# Design review: a minibinder for an Aureimonas ASCH domain

Target, an ASCH domain-containing protein from an unclassified Aureimonas (possibly one domain of it): MKPVPPKSLVVRSPWVELLMTGEKTWELRTKPTNVRGAVGLIRAGSGLIVGEAKLVDVVGPLDEGSLRSAKNLHRADDIEAIVRNRWLYGWVFEGARCYVEAVRYRHPPGAVVWVRTEPSP

Starting binder, 68 residues: MSKWSAEELLYWYGEVAKESKDPSKAERLLEYLIEVIQNIPYIQKDNRGMSPEQFVKAVYNNVDEEDQ

The site centres on the target's H107–V113 loop and the strand that follows it to R116, together with target R12, A44 and G45. Binder helix 2 places N39 and Y42 against target R12, and D46 against target G45 and H107. Helix 3 covers target P109 and G110, while its E66 hydrogen-bonds to the backbone of target V112–W114.

All structures and binding effects here are computed estimates, and none has been measured. Each mutant is made from and compared with the template, the best design at that point. Target residues are labelled as such, and all others belong to the binder.

## 1. V63I+E66L

For V63I+E66L, predicted affinity is down. Position 63 has no stable target contact before or after. E66 gives up its backbone hydrogen bonds to target V112, V113 and W114, and leucine instead rests against target G110 and A111. Y32 gains bonds to the target backbone, but these apparently do not make up for losing the polar group at 66.

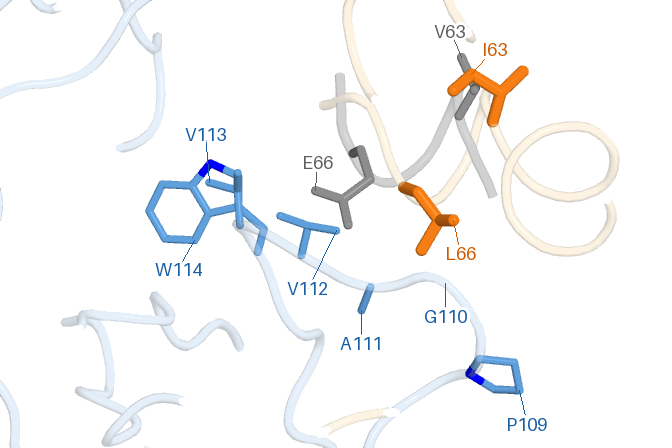
E66L and V63I near target P109–W114, with old side chains gray, new ones orange and target residues blue. Only one of the repeated predictions is pictured each time, with dashes for its possible hydrogen bonds; the discussion ignores those that don't recur across predictions.

## 2. E35M+D46L

With E35M+D46L in place, the binder is predicted to fall far short of the template. Helix 2 loses two acids: E35, which pairs with target R29, and D46, which hydrogen-bonds to the backbone of target G45. Neither hydrophobic replacement can make such bonds, though the mutant has no reliable pose to show which loss matters.

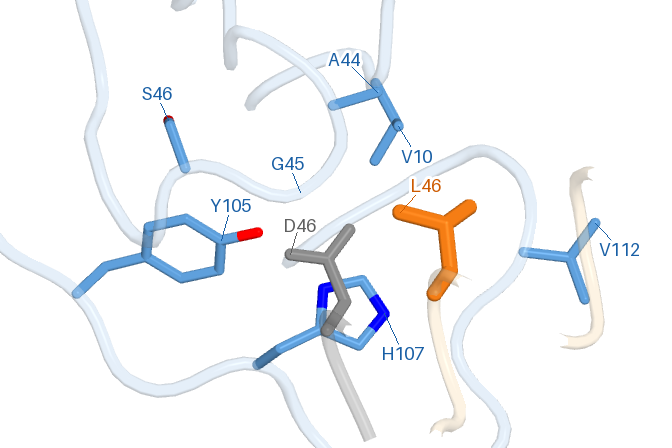
D46L beside target A44, G45, S46 and H107.

## 3. E31S+D46L

The E31S+D46L mutant is expected to bind much worse. Serine lacks the charge that pairs E31 with target K31, and leucine again removes the polar group at 46. The binder cannot be placed with confidence. D46L is the common suspect in this mutant and the previous one, although it is not tested alone.

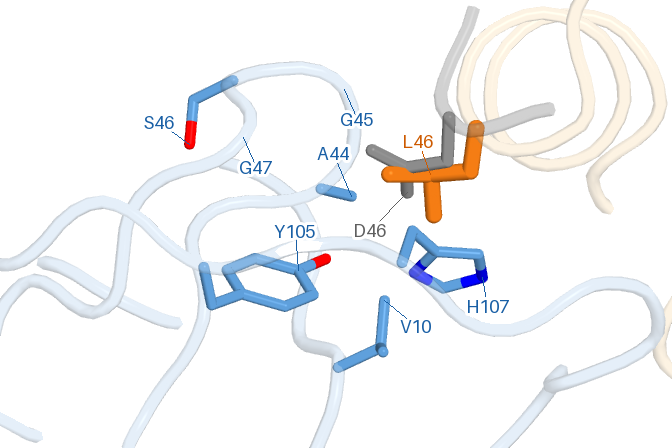
D46L with target A44–G47, Y105 and H107.

## 4. V63I+E66Q

For V63I+E66Q, predicted affinity is up, and this mutant becomes the template. Q66 keeps the backbone hydrogen bonds to target V112–W114 and adds packing against target A111 and W114. Terminal Q68 also engages target N34 and W114, while I63 still has no lasting contact.

Mutant 1 differs only at 66, so glutamine is clearly favored over leucine. Its amide can both donate and accept hydrogen bonds, which plausibly suits exposed backbone without the cost of burying a charge.

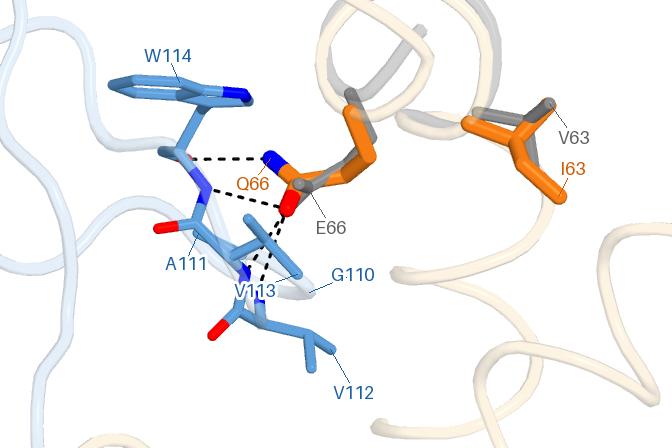
E66Q and V63I near target G110–W114.

## 5. M1Q+N39D

With M1Q+N39D in place, the binder outperforms the template in the prediction, and both substitutions carry forward. The hydrogen bond from N39 to target R12 becomes a salt bridge with added packing. Y32, F55 and Q66 also gain packing against target V112. Since residue 1 makes no steady contact in either form, the new charge pair is the likelier cause.

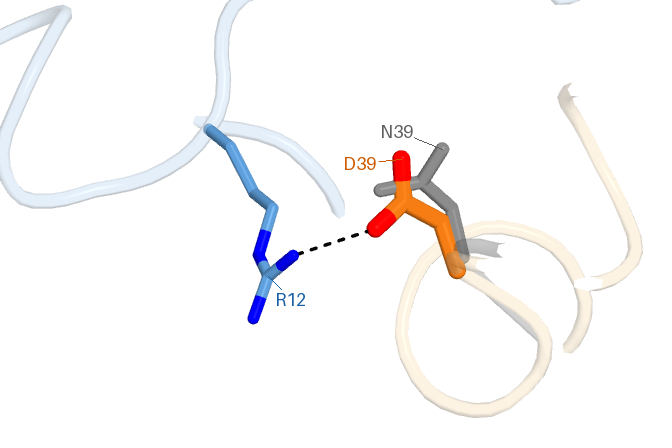
N39D beside target R12.

## 6. E35S+Q38Y

The E35S+Q38Y mutant is expected to bind worse. In the template, E35 now hydrogen-bonds to target W87, and Q38 to target N85. Serine makes no lasting contact, and tyrosine only grazes target R12 and N85. Q68 also loses its backbone bond to target N34. This part of helix 2 seems to need polar side chains with both reach and flexibility.

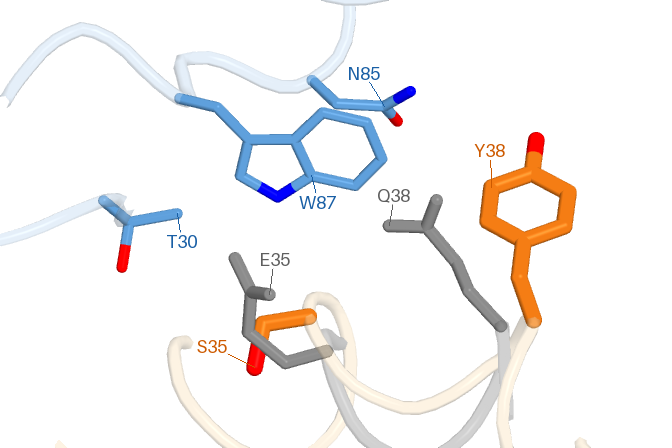
Q38Y and E35S near target T30, N85 and W87.

## 7. Y42L+K45S

For Y42L+K45S, predicted affinity is about flat, and the template stays. Leucine retains the packing against target R12 and A44 and extends it to target G45. Serine trades the lysine's packing on that glycine for a backbone hydrogen bond. Position 42 may therefore need hydrophobic bulk more than a ring, unless the two substitutions offset each other.

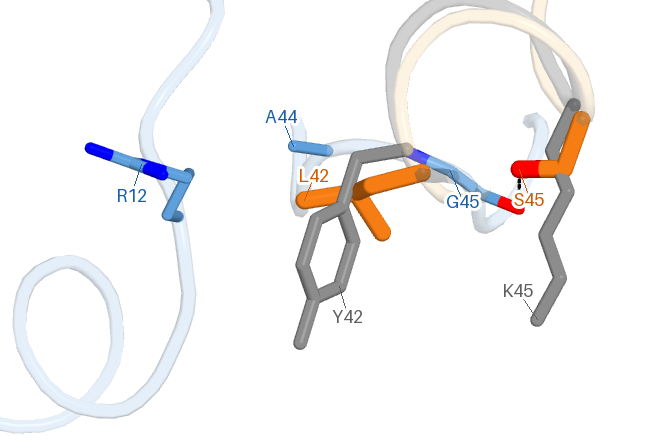
Y42L and K45S with target R12, A44 and G45.

## 8. Y42F+E65F

With Y42F+E65F in place, the binder is predicted to beat the template, and it takes over that role. F42 keeps the tyrosine's contacts with target R12 and A44. On helix 3, F65 exchanges a salt bridge to target R116 for packing across target K7, W114, V115 and R116. Q66 and Q68 gain packing nearby.

The long stems of lysine and arginine can join tryptophan and valine in a nonpolar surface. Covering it probably explains the gain, though Y42F may contribute.

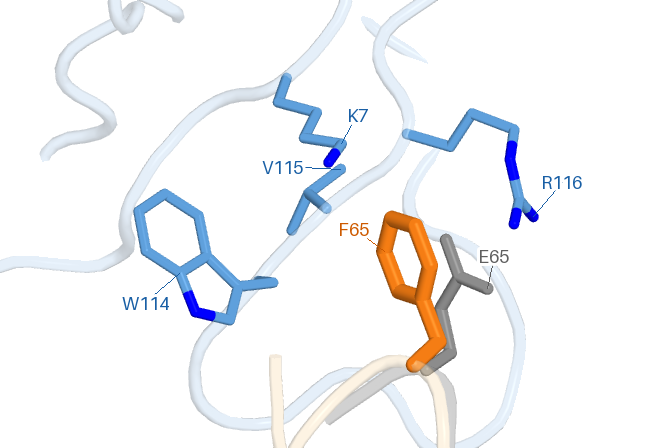
E65F against target K7, W114, V115 and R116.

## 9. R28Y+Q66I

The R28Y+Q66I mutant is expected to bind far worse. Position 28 loses only a glancing contact with target K31. Isoleucine at 66 forfeits the hydrogen bonds to target V112–W114 and merely brushes the tryptophan. F65 also loses target K7, and D67 its salt bridge to target K31, suggesting that Q66 holds the end of helix 3 in place.

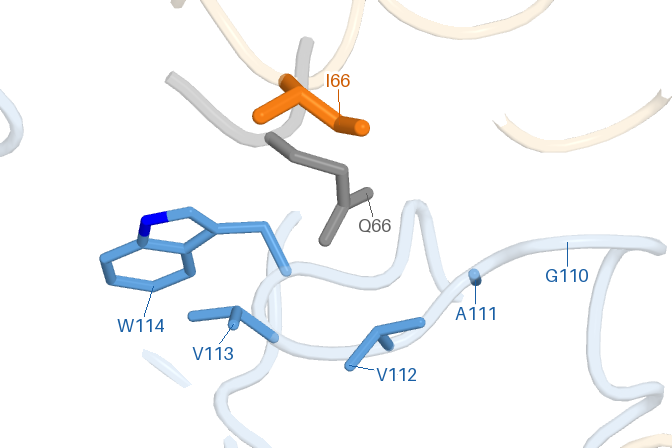
Q66I beside target G110–W114.

## 10. Y32E+N62E

For Y32E+N62E, predicted affinity is sharply down. In the template, Y32 lies against target V112 and V113, and N62 skims target P109–A111. The mutant has no dependable pose, so new contacts offer no explanation. Placing acids beside these largely nonpolar residues is a plausible cost.

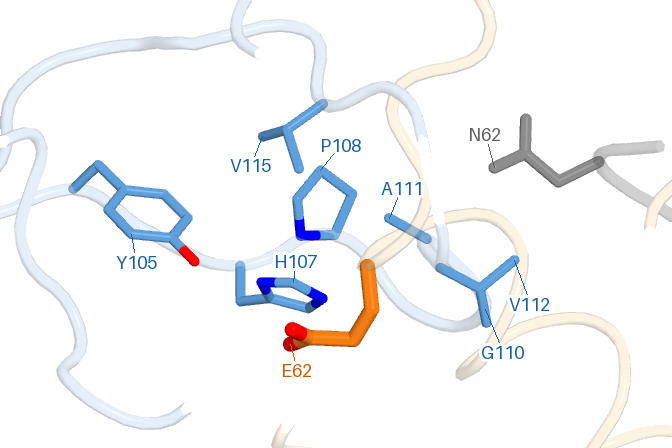
N62E, overlaid on the template's pose, near target P108, G110, A111 and V112.

## 11. Y32W+D46K

With Y32W+D46K in place, the binder is predicted to trail the template badly. Tryptophan enlarges the ring facing target V112 and V113, while lysine puts a long, positive side chain where a short acid meets target G45 and H107. Either could disturb the fit, and the pose is too uncertain to tell.

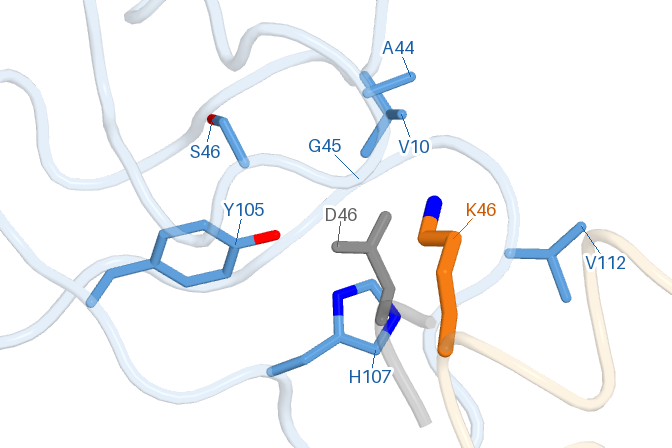
D46K near target G45, S46, Y105 and H107.

## 12. D46T+N62L

The D46T+N62L mutant is expected to bind much more weakly. Threonine still touches target H107 but loses the hydrogen bond and packing at target G45. L62 gains contact with target A111, while Q66 loses packing on target V112. The lost glycine contact is a likely cause, suggesting that a small polar residue at 46 is not enough.

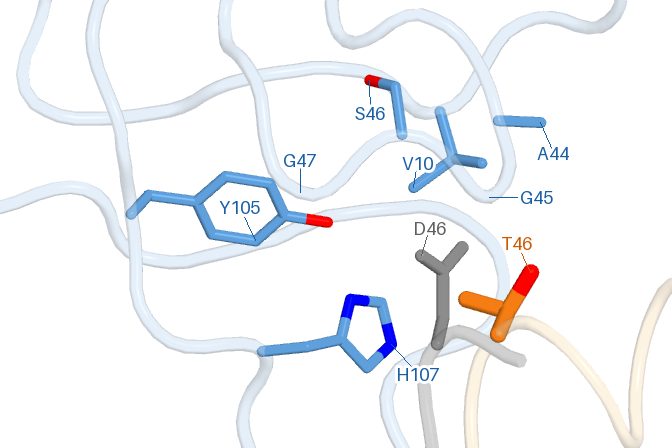
D46T with target A44–G47 and H107.

## 13. D46Y+D67Q

For D46Y+D67Q, predicted affinity drops steeply. Tyrosine brings a large ring to the spot beside target G45, and glutamine removes the charge that pairs D67 with target K31. Crowding and a lost salt bridge are both reasonable inferences, but no trustworthy pose supports either.

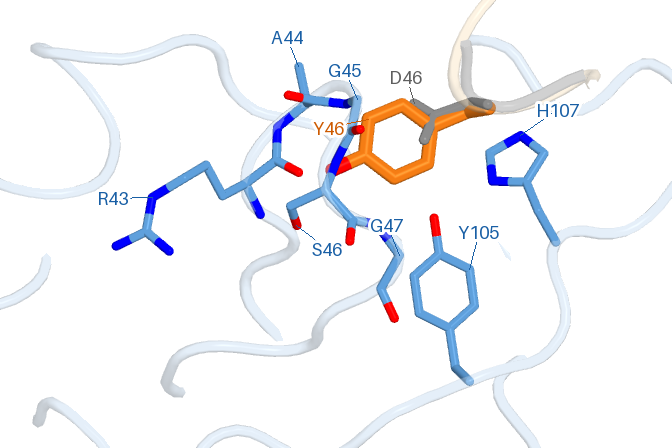
D46Y, overlaid on the template's pose, near target R43–G47 and H107.

## 14. D39E+F65I

With D39E+F65I in place, the modelled binder greatly underperforms the template. Glutamate keeps the charge facing target R12 but lengthens the side chain. Isoleucine stays hydrophobic but lacks the flat ring that spans target K7 and W114–R116. The pose is unresolved, although the result suggests that shape matters at one or both positions.

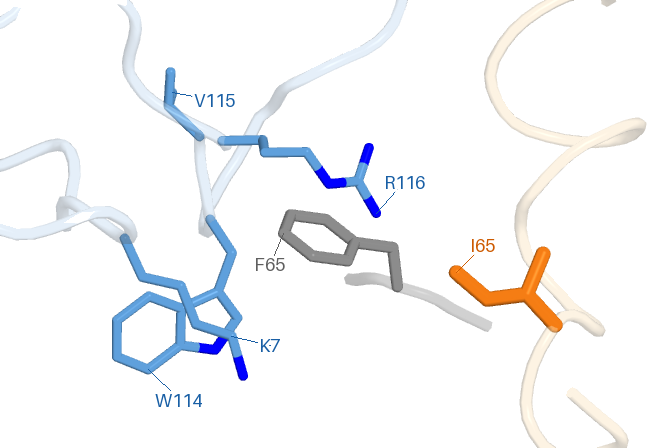
F65I, overlaid on the template's pose, with target K7 and W114–R116.

## 15. K45Y+A58S

The K45Y+A58S mutant is expected to bind far less well. In the template, K45 rests on target G45, and A58 on target P109. Tyrosine may be too bulky for the first contact, or serine too polar for the second. Without a reliable placement, the cause remains open.

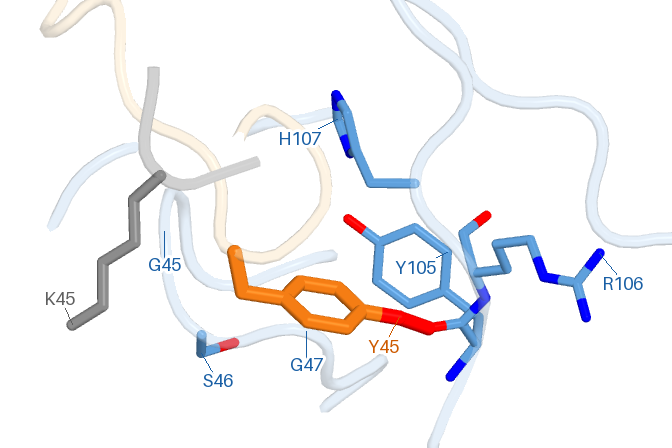
K45Y near target G45–G47 and Y105–H107.

## 16. D67T+Q68M

For D67T+Q68M, predicted affinity is down by a wide margin. The template's tail ties D67 to target K31, and Q68 to target K7, T33, N34 and V35. Neither replacement holds a steady contact, the binder shifts position, and Q66 loses some packing. These polar terminal residues appear to help set the binding orientation.

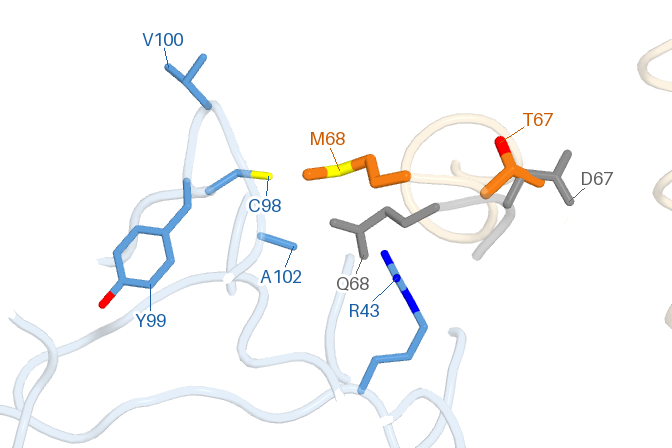
Q68M and D67T, with the old binder overlaid on the new pose, and target R43, C98–V100 and A102.

## 17. F65Y+Q66F

With F65Y+Q66F in place, the binder falls far below the template in predicted binding. Of the F65 contacts, Y65 retains only target R116. F66 lies on target G110 and A111 without the backbone hydrogen bonds, much as leucine does in mutant 1, and the D67 salt bridge disappears. A nonpolar residue at 66 again looks costly, though the added hydroxyl at 65 may share the blame.

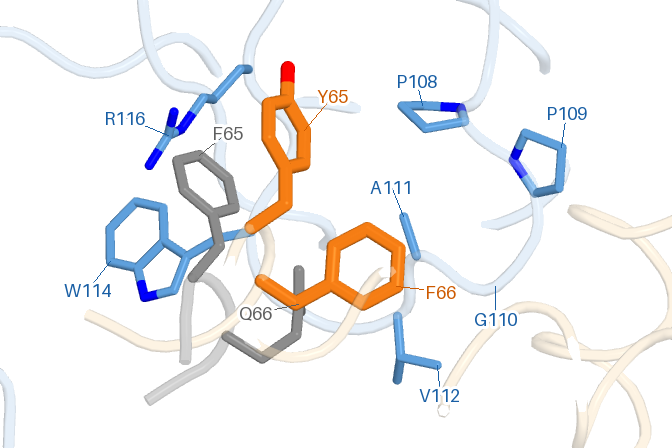
Q66F and F65Y near target P108–V112, W114 and R116.

## 18. D39E+D46N

The D39E+D46N mutant is expected to bind much worse. Yet E39 keeps the salt bridge to target R12, and N46 keeps the hydrogen bond to target G45. Some packing on target G45 and V112 is lost, and E35 moves from target W87 to target T30. These modest changes do not readily explain so large a drop, which may reflect length at 39 or charge at 46.

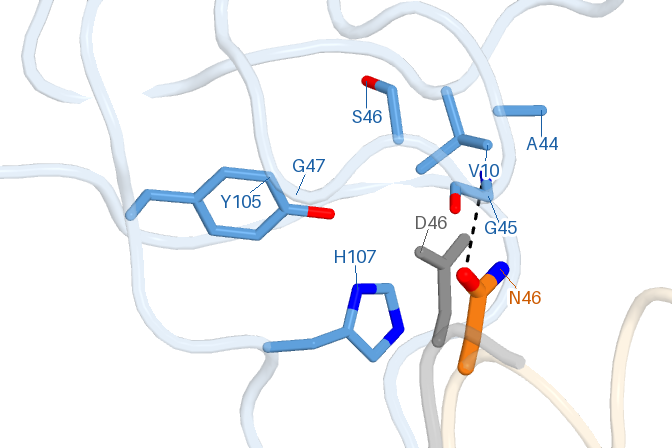
D46N beside target A44–G47, Y105 and H107.

## 19. D39S+N47K

For D39S+N47K, predicted affinity is far lower. Serine cannot form the salt bridge to target R12. Lysine adds length and charge in the binder's loop, where N47 lightly touches target H107–A111. No convincing pose emerges, so the missing charge pair is only a probable contributor.

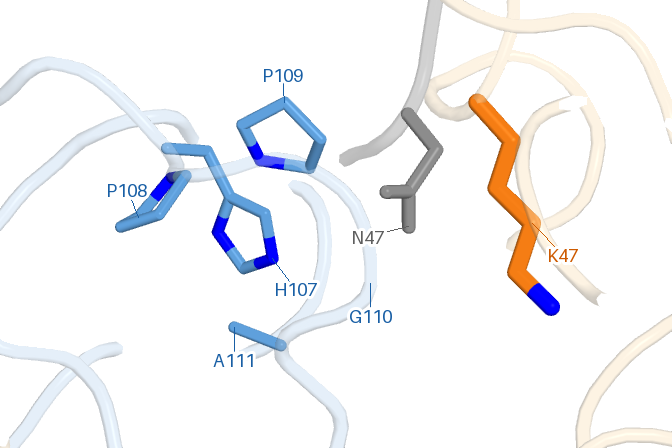
N47K, overlaid on the template's pose, near target H107–A111.

## The resulting design

The best design is mutant 8, which carries M1Q+N39D+Y42F+V63I+E65F+E66Q relative to the start. It is predicted to bind far better than the starting binder, with a confidently modelled interface.

Final sequence: QSKWSAEELLYWYGEVAKESKDPSKAERLLEYLIEVIQDIPFIQKDNRGMSPEQFVKAVYNNIDFQDQ

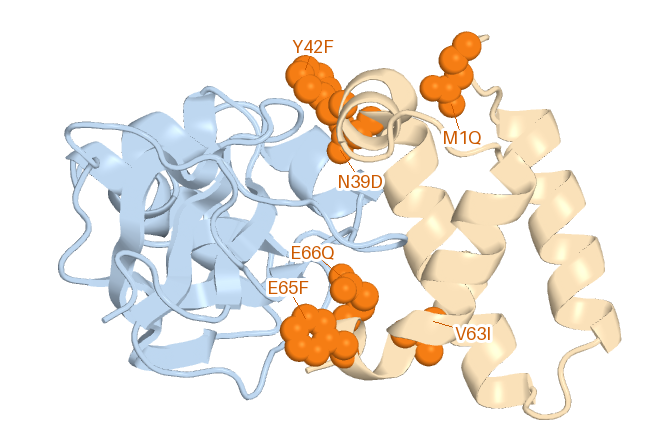
The final complex, with the target pale blue, the binder pale orange and side chains that differ from the start as orange spheres.

## What this target wants from a binder

On helix 3, the predictions favor glutamine at 66 to hydrogen-bond with the backbone of target V112–W114, and phenylalanine at 65 to cover the surface around target W114 and R116. They also favor a polar tail, with D67 reaching target K31 and Q68 reaching target K7 and N34.

On helix 2, they favor short acids: D39 against target R12, and D46 against target G45 and H107. Position 42 accepts phenylalanine, tyrosine or leucine in the combinations tried. Y32, V36 and helix 3's F55 supply nonpolar cover for target V112, while E35 and Q38 offer hydrogen bonds to target W87 and N85.

The predictions argue against a hydrophobic residue at 66, glutamate or serine at 39, and replacing the tail. Every mutant that alters D46 is also predicted to bind far worse. Because the substitutions come in pairs, the warnings that recur with different partners, at 46 and 66, deserve the most weight.